# Tuning an antibody Fv against L-rhamnose mutarotase

The target was L-rhamnose mutarotase from Sphingomonadaceae, possibly just one domain of it. The site was a mostly helical surface with an adjoining loop, mixing aromatic and charged side chains.

Target sequence: MREVFMLDLADEALAAAYEDWHRPGRVPAGVLADIVGSGITVMEIYRAGDRLVMITETSGEVPAGDRVASEASAEWEKRMDAFQKPLPGAPPGVKWLRAQPIFDLADHINTKEMP

Starting Fv: VH: QITLKESGPTLVKPTQTLTLTCTVSGFSLTSNIVHWIRQPPGKALEWLGVIFAGGYKSYNAAFMSRLTITKDNSKNQVVLTMNNMDPVDTATYYCARENPVLFNIDYWGQGTLVTVSS VL: DIQMTQSPSSLSASVGDRVTITCKASQDIANFVAWYQQKPGKAPKLLIYDADTSATGVPDRFSGSGYGTDFTFTISSLQPEDIATYFCQQQLFPPLTFGQGTKLEIK

Here is the predicted structure of the unmutated complex.
């Protein structure tokens, strides 16, 4: 299942630092293990100006029971708070706002519609 | 017990290459981050660069053209190589561990003074 | 590069005094600031990270505060063993940069 999430940087001036913190080897192994352990098989983050877009794909099977974030993930998210600003209208406590799908070309391509 | 120790020559001639070895104990280089930092006599600390757990490196642009950081995880060693040494490079050289969870630089070696002189 | 401007450059105080050292960043660095103590001939020792969080084993008399560009380090009651040079350091973005230091002496 593919999902799309949105978030802003607190200031576009933080963009270079934010990207540097996500370089290979910079993200702690415990954070990566938590991502994989939650069933995520793809995670990509894109930036345009101060807007961030995260795309995830999951294996379709959600692990049984709730996973508890490791100390590494808790410290990482605390660090990320300094960079990040929730979108206007995001519910309290939500940083990465799930975007609603509004158009998928596959839903509109119908071979029966070809005269 | 976490320790870091810098070793190598204490006197280098101008234009020569400096090689320093940081030997670590009490933590694994496969899961921890090591910085190289120097301090010229009577001056502020200068960050030289870092090697991450996975082997990715980042260097201070001021030294990038003549600086190399490598490591051997099985020998618990991180190696600094700096080409074309100049008298202005005279400093105490430190290696230091960054905690991979808290991101603080919490353990430093005792440092080694390197003098660059004819 | 992010410059860290520290003041004062030197300070003389009596045992029991409250000591305050400031550090100003050349740009907004959020709370990505650490403070170190360095005694003559020794390596720096981490005291405070993330602007206000004490490192393990650091006495309660050492504290830090600030967010953005202006940061303060405080020794609430100066002890004889606190004679040292103190440095701030930013960790937002490479190159990591340090203040020039504040040399603290006992009157």
């Amino acid at each position: 299942m593919r999902e799309v999430f949105m978030l802003d940087l607190a200031d576009e001036a933080l963009a270079a630092a934010y990207e540097d913190w996500h370089r290979p080897g910079r993200v702690p192994a415990g954070v990566l293990a938590d991502i994989v352990g939650s069933g995520i098989t793809v995670m990509e983050i894109y930036r345009a100006g101060d807007r961030l877009v995260m795309i995830t794909e999951t294996s379709g099977e959600v692990p049984a029971g709730d996973r508890v974030a490791s100390e590494a993930s808790a410290e990482w998210e605390k660090r990320m708070d300094a960079f990040q600003k929730p979108l206007p209208g995001a519910p309290p406590g939500v940083k990465w706002l799930r975007a609603q799908p509004i158009f998928d070309l596959a839903d509109h391509i119908n071979t029966k519609e070809m005269p | 017990q976490i320790t870091l120790k810098e070793s190598g020559p204490t006197l280098v001639k101008p234009t020569q290459t400096l090689t320093l070895t940081c030997t670590v104990s009490g933590f694994s280089l496969t899961s921890n981050i090591v910085h190289w930092i120097r301090q010229p006599p009577g001056k502020a600390l200068e960050w030289l660069g870092v090697i991450f757990a996975g082997g990715y490196k980042s260097y201070n642009a001021a030294f990038m053209s003549r600086l190399t950081i490598t490591k051997d995880n099985s020998k618990n060693q991180v190696v600094l190589t700096m080409n074309n040494m100049d008298p202005v490079d005279t400093a105490t050289y430190y290696c230091a561990r960054e905690n991979p969870v808290l991101f603080n630089i919490d353990y430093w070696g005792q440092g080694t003074l390197v003098t660059v002189s004819s | 590069d992010i410059q860290m401007t520290q003041s004062p450059s030197s300070l003389s105080a009596s045992v029991g005094d409250r000591v305050t050292i400031t550090c100003k960043a050349s740009q907004d660095i959020a709370n990505f600031v650490a403070w170190y103590q360095q005694k003559p001939g020794k390596a720096p020792k981490l005291l405070i990270y993330d602007a206000d969080t004490s490192a393990t084993g650091v006495p309660d008399r050492f504290s830090g505060s600030g967010y953005g560009t202006d940061f303060t380090f405080t020794i609430s009651s100066l002890q004889p063993e606190d004679i040292a040079t103190y440095f701030c350091q930013q960790q937002l973005f490479p190159p990591l940069t340090f203040g020039q230091g504040t040399k603290l002496e006992i009157k």

Numbering is sequential along each chain. Binder residues are marked VH or VL, and unmarked residues belong to the target. Every structure and effect below came from computational prediction, with nothing measured at the bench. Each variant was made from, and compared with, the best design so far, called the parent.

## 1. VL F32M

With VL F32M, predicted affinity improved over the parent. In CDR-L1, the phenylalanine had rested against W21, R79, A82 and F83, whereas methionine kept only R79 and F83. A flexible side chain may have fitted more comfortably, but the contacts alone did not explain the gain. The mutation was carried forward.

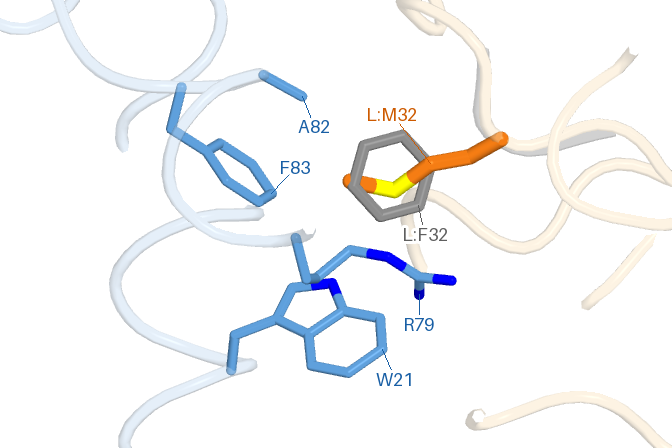
VL F32M beside W21, R79, A82 and F83, with the old side chain gray, the new one orange and target residues blue. The close-ups each come from a single predicted structure, whose polar contacts are dashed; only those that persist from model to model count as bonds in the text.

## 2. VH I33M, VH Y56W, VL D50Q and VL F93Y

Modelled binding after these four mutations was far weaker, and the parent stayed. No reliable pose emerged, leaving only the old contacts to reason from. VL D50 had formed a salt bridge with R79, VL F93 had covered A16, A17 and D20, VH Y56 had leaned on R23, and VH I33 had grazed R26. Removing the charge opposite R79 was a plausible cost, though no single mutation could be blamed.

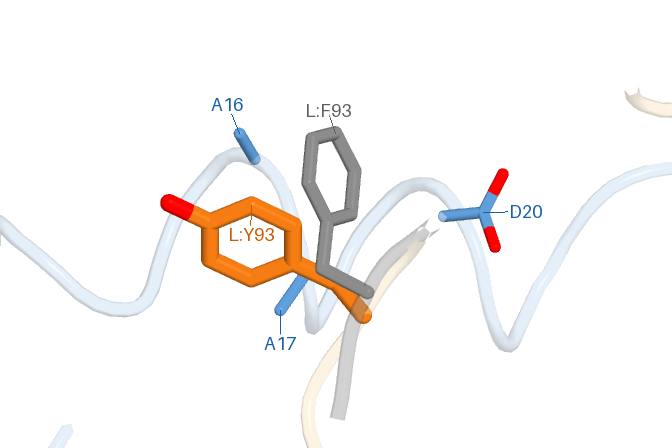
VL F93Y with target residues A16, A17 and D20.

## 3. VL P94K

Engineered into the parent, VL P94K was predicted to loosen binding and was dropped. This CDR-L3 proline had sat against D20, and lysine made a salt bridge to the same residue. Elsewhere, however, VH E98 lost its bridge to R26, VL L92 left L14 and A17, and VL D50 came near the like-charged E75. VL F93 picked up L14, but the disruption apparently outweighed the additions.

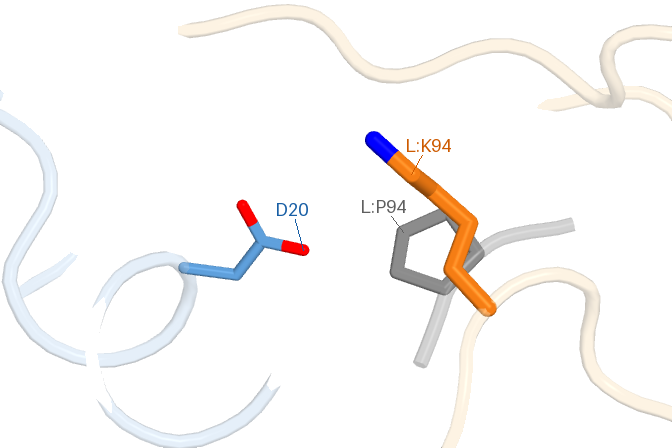
VL P94K next to target D20.

## 4. VH F103V

Computed affinity fell far below the parent's with VH F103V, which was not kept. The CDR-H3 phenylalanine had spanned W21, P28, W76 and R79. Valine retained W21 and R79, with a backbone hydrogen bond to the latter, but no longer reached P28 or W76. Packing of VH V101 on E75 and VL L92 on L14 also disappeared. Valine was probably too short to fill this largely hydrophobic patch.

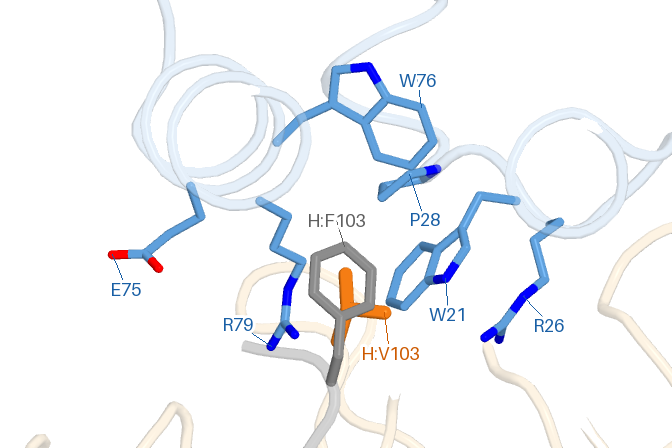
VH F103V among target residues W21, R26, P28, E75, W76 and R79.

## 5. VH V101K

Binding after VH V101K was predicted to be much weaker, so the parent stood. This CDR-H3 valine had lain against A72 and E75, while the lysine variant could not be placed with confidence. Lysine might seem a natural partner for nearby glutamates, but the position probably depended on compact nonpolar packing against the helix.

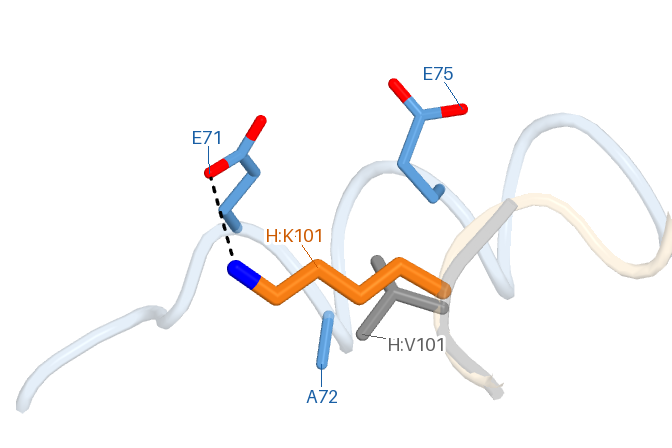
VH V101K with target residues E71, A72 and E75.

## 6. VH G54N

Added to the parent, VH G54N tightened modelled binding and was carried forward. The CDR-H2 glycine had made no consistent contact. Asparagine brushed P24 and G25, while VH Y56 stopped packing against R23. A small polar side chain may have suited the edge of the target loop, although such light contact offered little explanation.

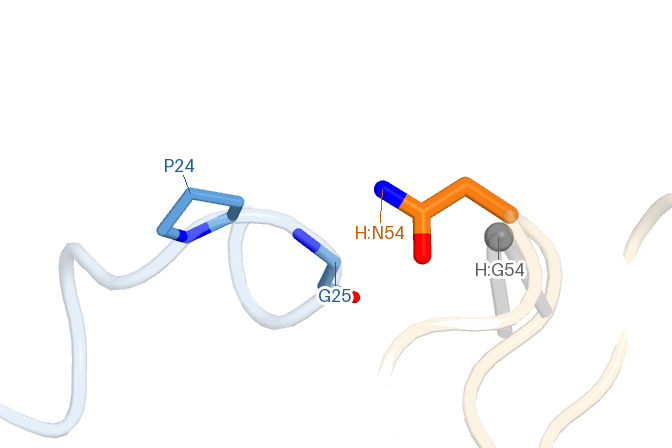
VH G54N near target residues P24 and G25.

## 7. VH I33N

With VH I33N, predicted affinity diminished, and the parent was retained. The CDR-H1 isoleucine had only skimmed R26, and asparagine skimmed G25 instead. The salt bridge between VH E98 and R26 vanished, as did the contact between VL L92 and L14. Isoleucine may therefore have helped position its neighbours despite touching little itself.

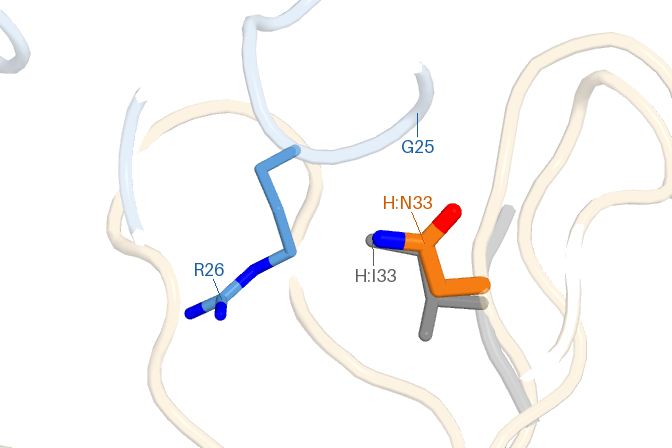
VH I33N near target residues G25 and R26.

## 8. VH F52L, VH Y56N, VH N104V and VL L92I

Computed binding after this set was weaker, and the variant was discarded. VH L52 preserved the phenylalanine's contacts with G25 and R26, VH N56 exchanged packing on P24 for a hydrogen bond to its backbone, and VH position 104 still made no steady contact. VL I92 lost L14 but held A17, F83 and the backbone hydrogen bond to W21.

New hydrogen bonds also joined the VH L102 backbone to R79 and VL Y67 to the A82 backbone. Reduced nonpolar packing may have outweighed them, but the four effects could not be separated.

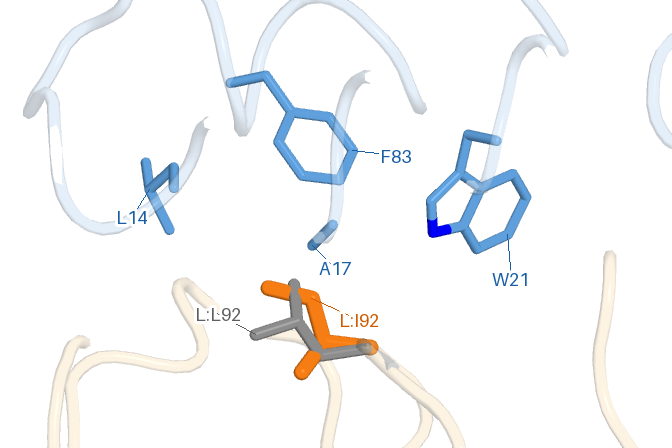
VL L92I with target residues L14, A17, W21 and F83.

## 9. VH I33W, VH E98M, VH F103Y and VL F93Y

Built into the parent, these mutations greatly loosened predicted binding and were rejected. There was no trustworthy pose to inspect. VH E98M removed the charge that had paired with R26, and VH I33W added bulk beside that arginine. The tyrosines introduced hydroxyls where VH F103 had met W21, P28, W76 and R79, and where VL F93 had met A16, A17 and D20. Any of these could have contributed.

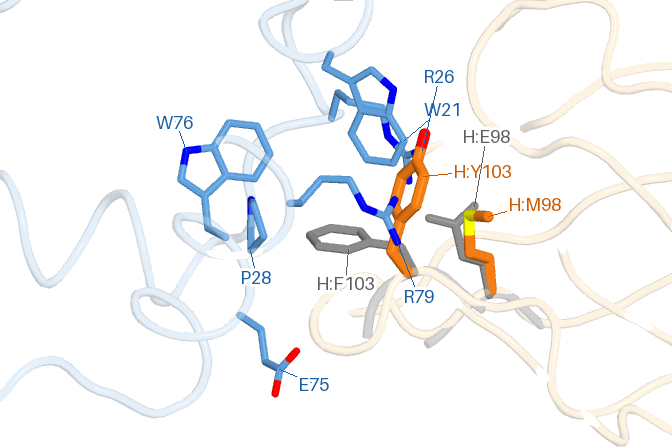
VH F103Y and VH E98M laid onto the parent's pose, with target residues W21, R26, P28, E75, W76 and R79.

## 10. VH V101I, VH F103L, VL A30L and VL L92I

Predicted affinity rose with this combination, which became the new parent. VH I101 kept E71, A72 and E75, and VH L103 kept W21, P28, W76 and R79, reaching where valine had not. VH F52 also gained R23.

In CDR-L1, VL A30 had scarcely reached A82, but leucine settled against L14, A82 and F83. VL I92 again gave up L14, so VL L30 may have covered for it, something unavailable in variant 8. The credit nevertheless belonged to the whole set.

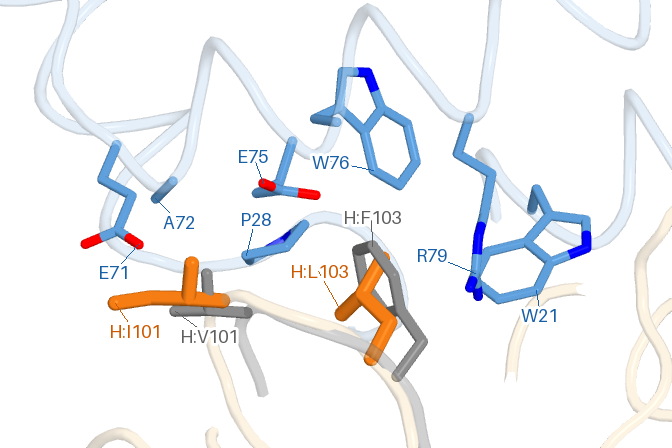
VH F103L and VH V101I with target residues W21, P28, E71, A72, E75, W76 and R79.

## 11. VH A53Y

Modelled binding after VH A53Y was about the same, and alanine stayed. This CDR-H2 position had lacked any steady contact, whereas tyrosine lay across G25, V27, P28 and A29 and hydrogen bonded to the V27 backbone. The extra contacts brought no clear benefit, perhaps because burying polar groups carried its own cost.

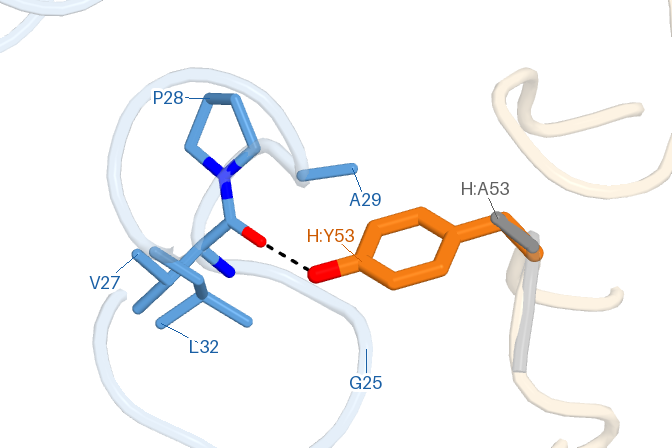
VH A53Y with target residues G25, V27, P28, A29 and L32.

## 12. VL P94L

Placed in the parent, VL P94L loosened predicted binding and was left behind. Leucine contacted R26 instead of D20. VH E98 lost its salt bridge to R26, and VH F52 and VH K57 both lost R23, although VH L102 gained a backbone hydrogen bond to R79. Both replacements for this proline broke the same bridge, suggesting that its compact, rigid ring supported the surrounding arrangement.

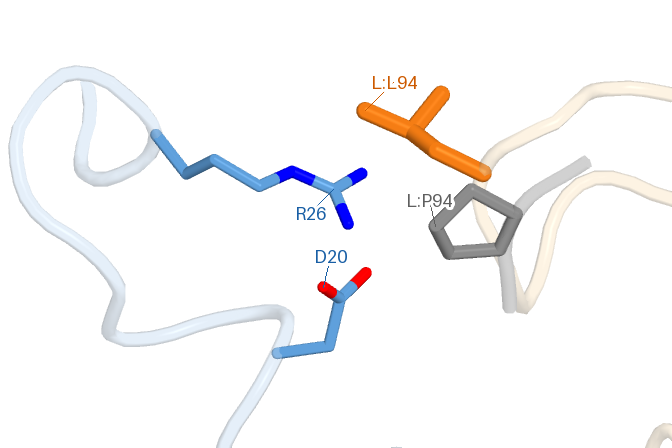
VL P94L with target residues D20 and R26.

## 13. VL Q91F

With VL Q91F, computed affinity stayed close to the parent's, and the variant was not adopted. The CDR-L3 glutamine had lightly touched W21 and R79. Phenylalanine packed against both, and VH L102 gained a backbone hydrogen bond to R79. The ring evidently fitted, but closer contact alone gave no clear advantage.

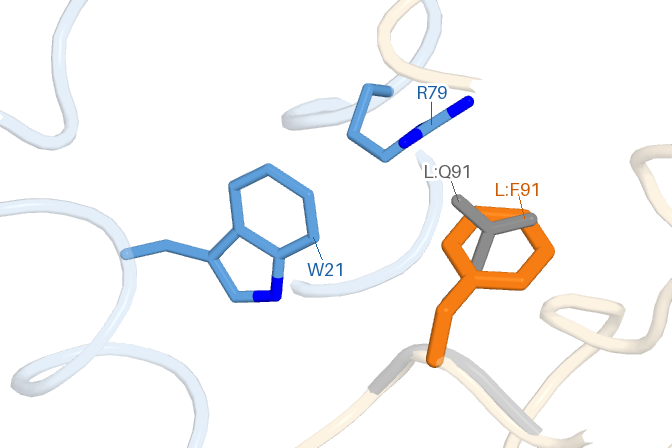
VL Q91F beside target residues W21 and R79.

## 14. VH Y56D, VL Q91F, VL F93I and VL L96Y

Binding after these mutations was predicted to be stronger, and all four were kept. VL L96 had made no steady contact, but tyrosine hydrogen bonded to R26. VL F91 rested on W21, and VL I93 preserved the contacts with A16, A17 and D20. VH D56 only grazed P24 and G25, where tyrosine had packed against P24.

Since VL Q91F alone had been neutral, the gain probably required at least one of its companions. The new bond to R26 was one candidate, and an acid near the arginine-bearing loop was another.

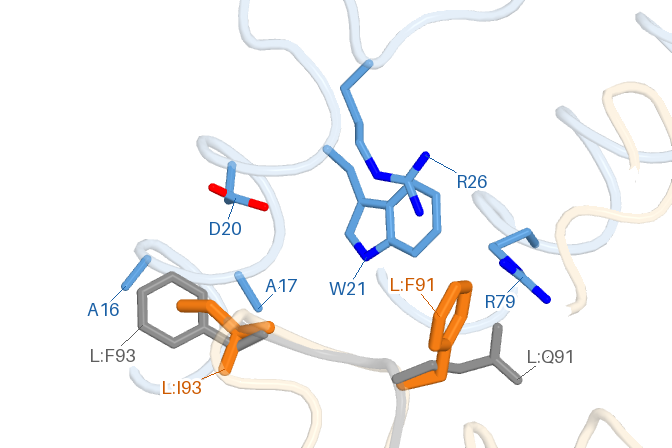
VL F93I and VL Q91F with target residues A16, A17, D20, W21, R26 and R79.

## 15. VH L102I

Engineered into the parent, VH L102I roughly preserved modelled binding and was not taken forward. The CDR-H3 leucine had leaned on E75, while the isoleucine variant instead made a backbone hydrogen bond to R79. The exchange seemed to be about even.

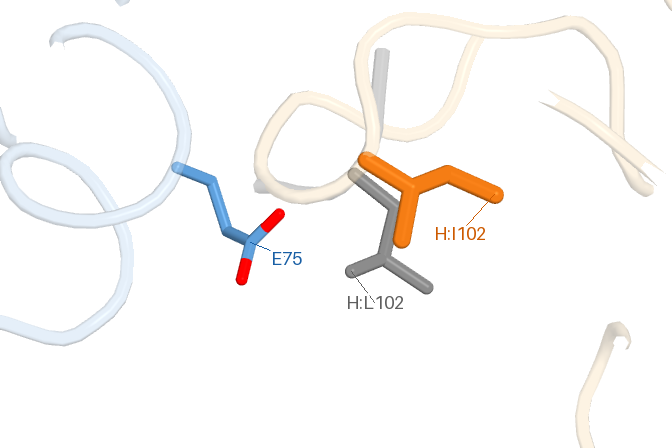
VH L102I beside target E75.

## The final design and what the target wants

Variant 14 was the overall best, with a confidently modelled interface and far better predicted binding than the start. It carried G54N, Y56D, V101I and F103L in VH, and A30L, F32M, Q91F, L92I, F93I and L96Y in VL.

Final Fv: VH: QITLKESGPTLVKPTQTLTLTCTVSGFSLTSNIVHWIRQPPGKALEWLGVIFANGDKSYNAAFMSRLTITKDNSKNQVVLTMNNMDPVDTATYYCARENPILLNIDYWGQGTLVTVSS VL: DIQMTQSPSSLSASVGDRVTITCKASQDILNMVAWYQQKPGKAPKLLIYDADTSATGVPDRFSGSGYGTDFTFTISSLQPEDIATYFCQQFIIPPYTFGQGTKLEIK

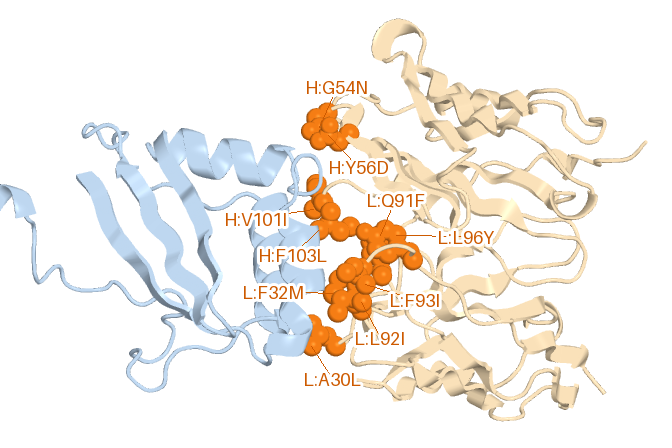
The whole final complex, with the target pale blue, the binder pale orange and side chains that differ from the start as orange spheres.

The predictions favored well-fitted nonpolar side chains across the helices. VH 103 needed enough reach for P28 and W76, which leucine and phenylalanine supplied, while valine or isoleucine suited VH 101 against E71, A72 and E75. VL L30, M32, F91, I92 and I93 together covered the surface around the target's L14, A17, W21 and F83.

They also favored polar partners for the arginines: VH E98 and VL Y96 at R26, and VL D50 at R79. Along the target loop, VH F52 supplied packing, the VH K57 backbone bonded to R23, and asparagine was preferred to glycine at VH 54.

The changes to avoid, by these predictions, were valine at VH 103, lysine at VH 101, asparagine at VH 33, and lysine or leucine in place of VL P94. Every variant that lost the bridge between VH E98 and R26 fared worse, so preserving that pair looked more valuable than simply adding contacts.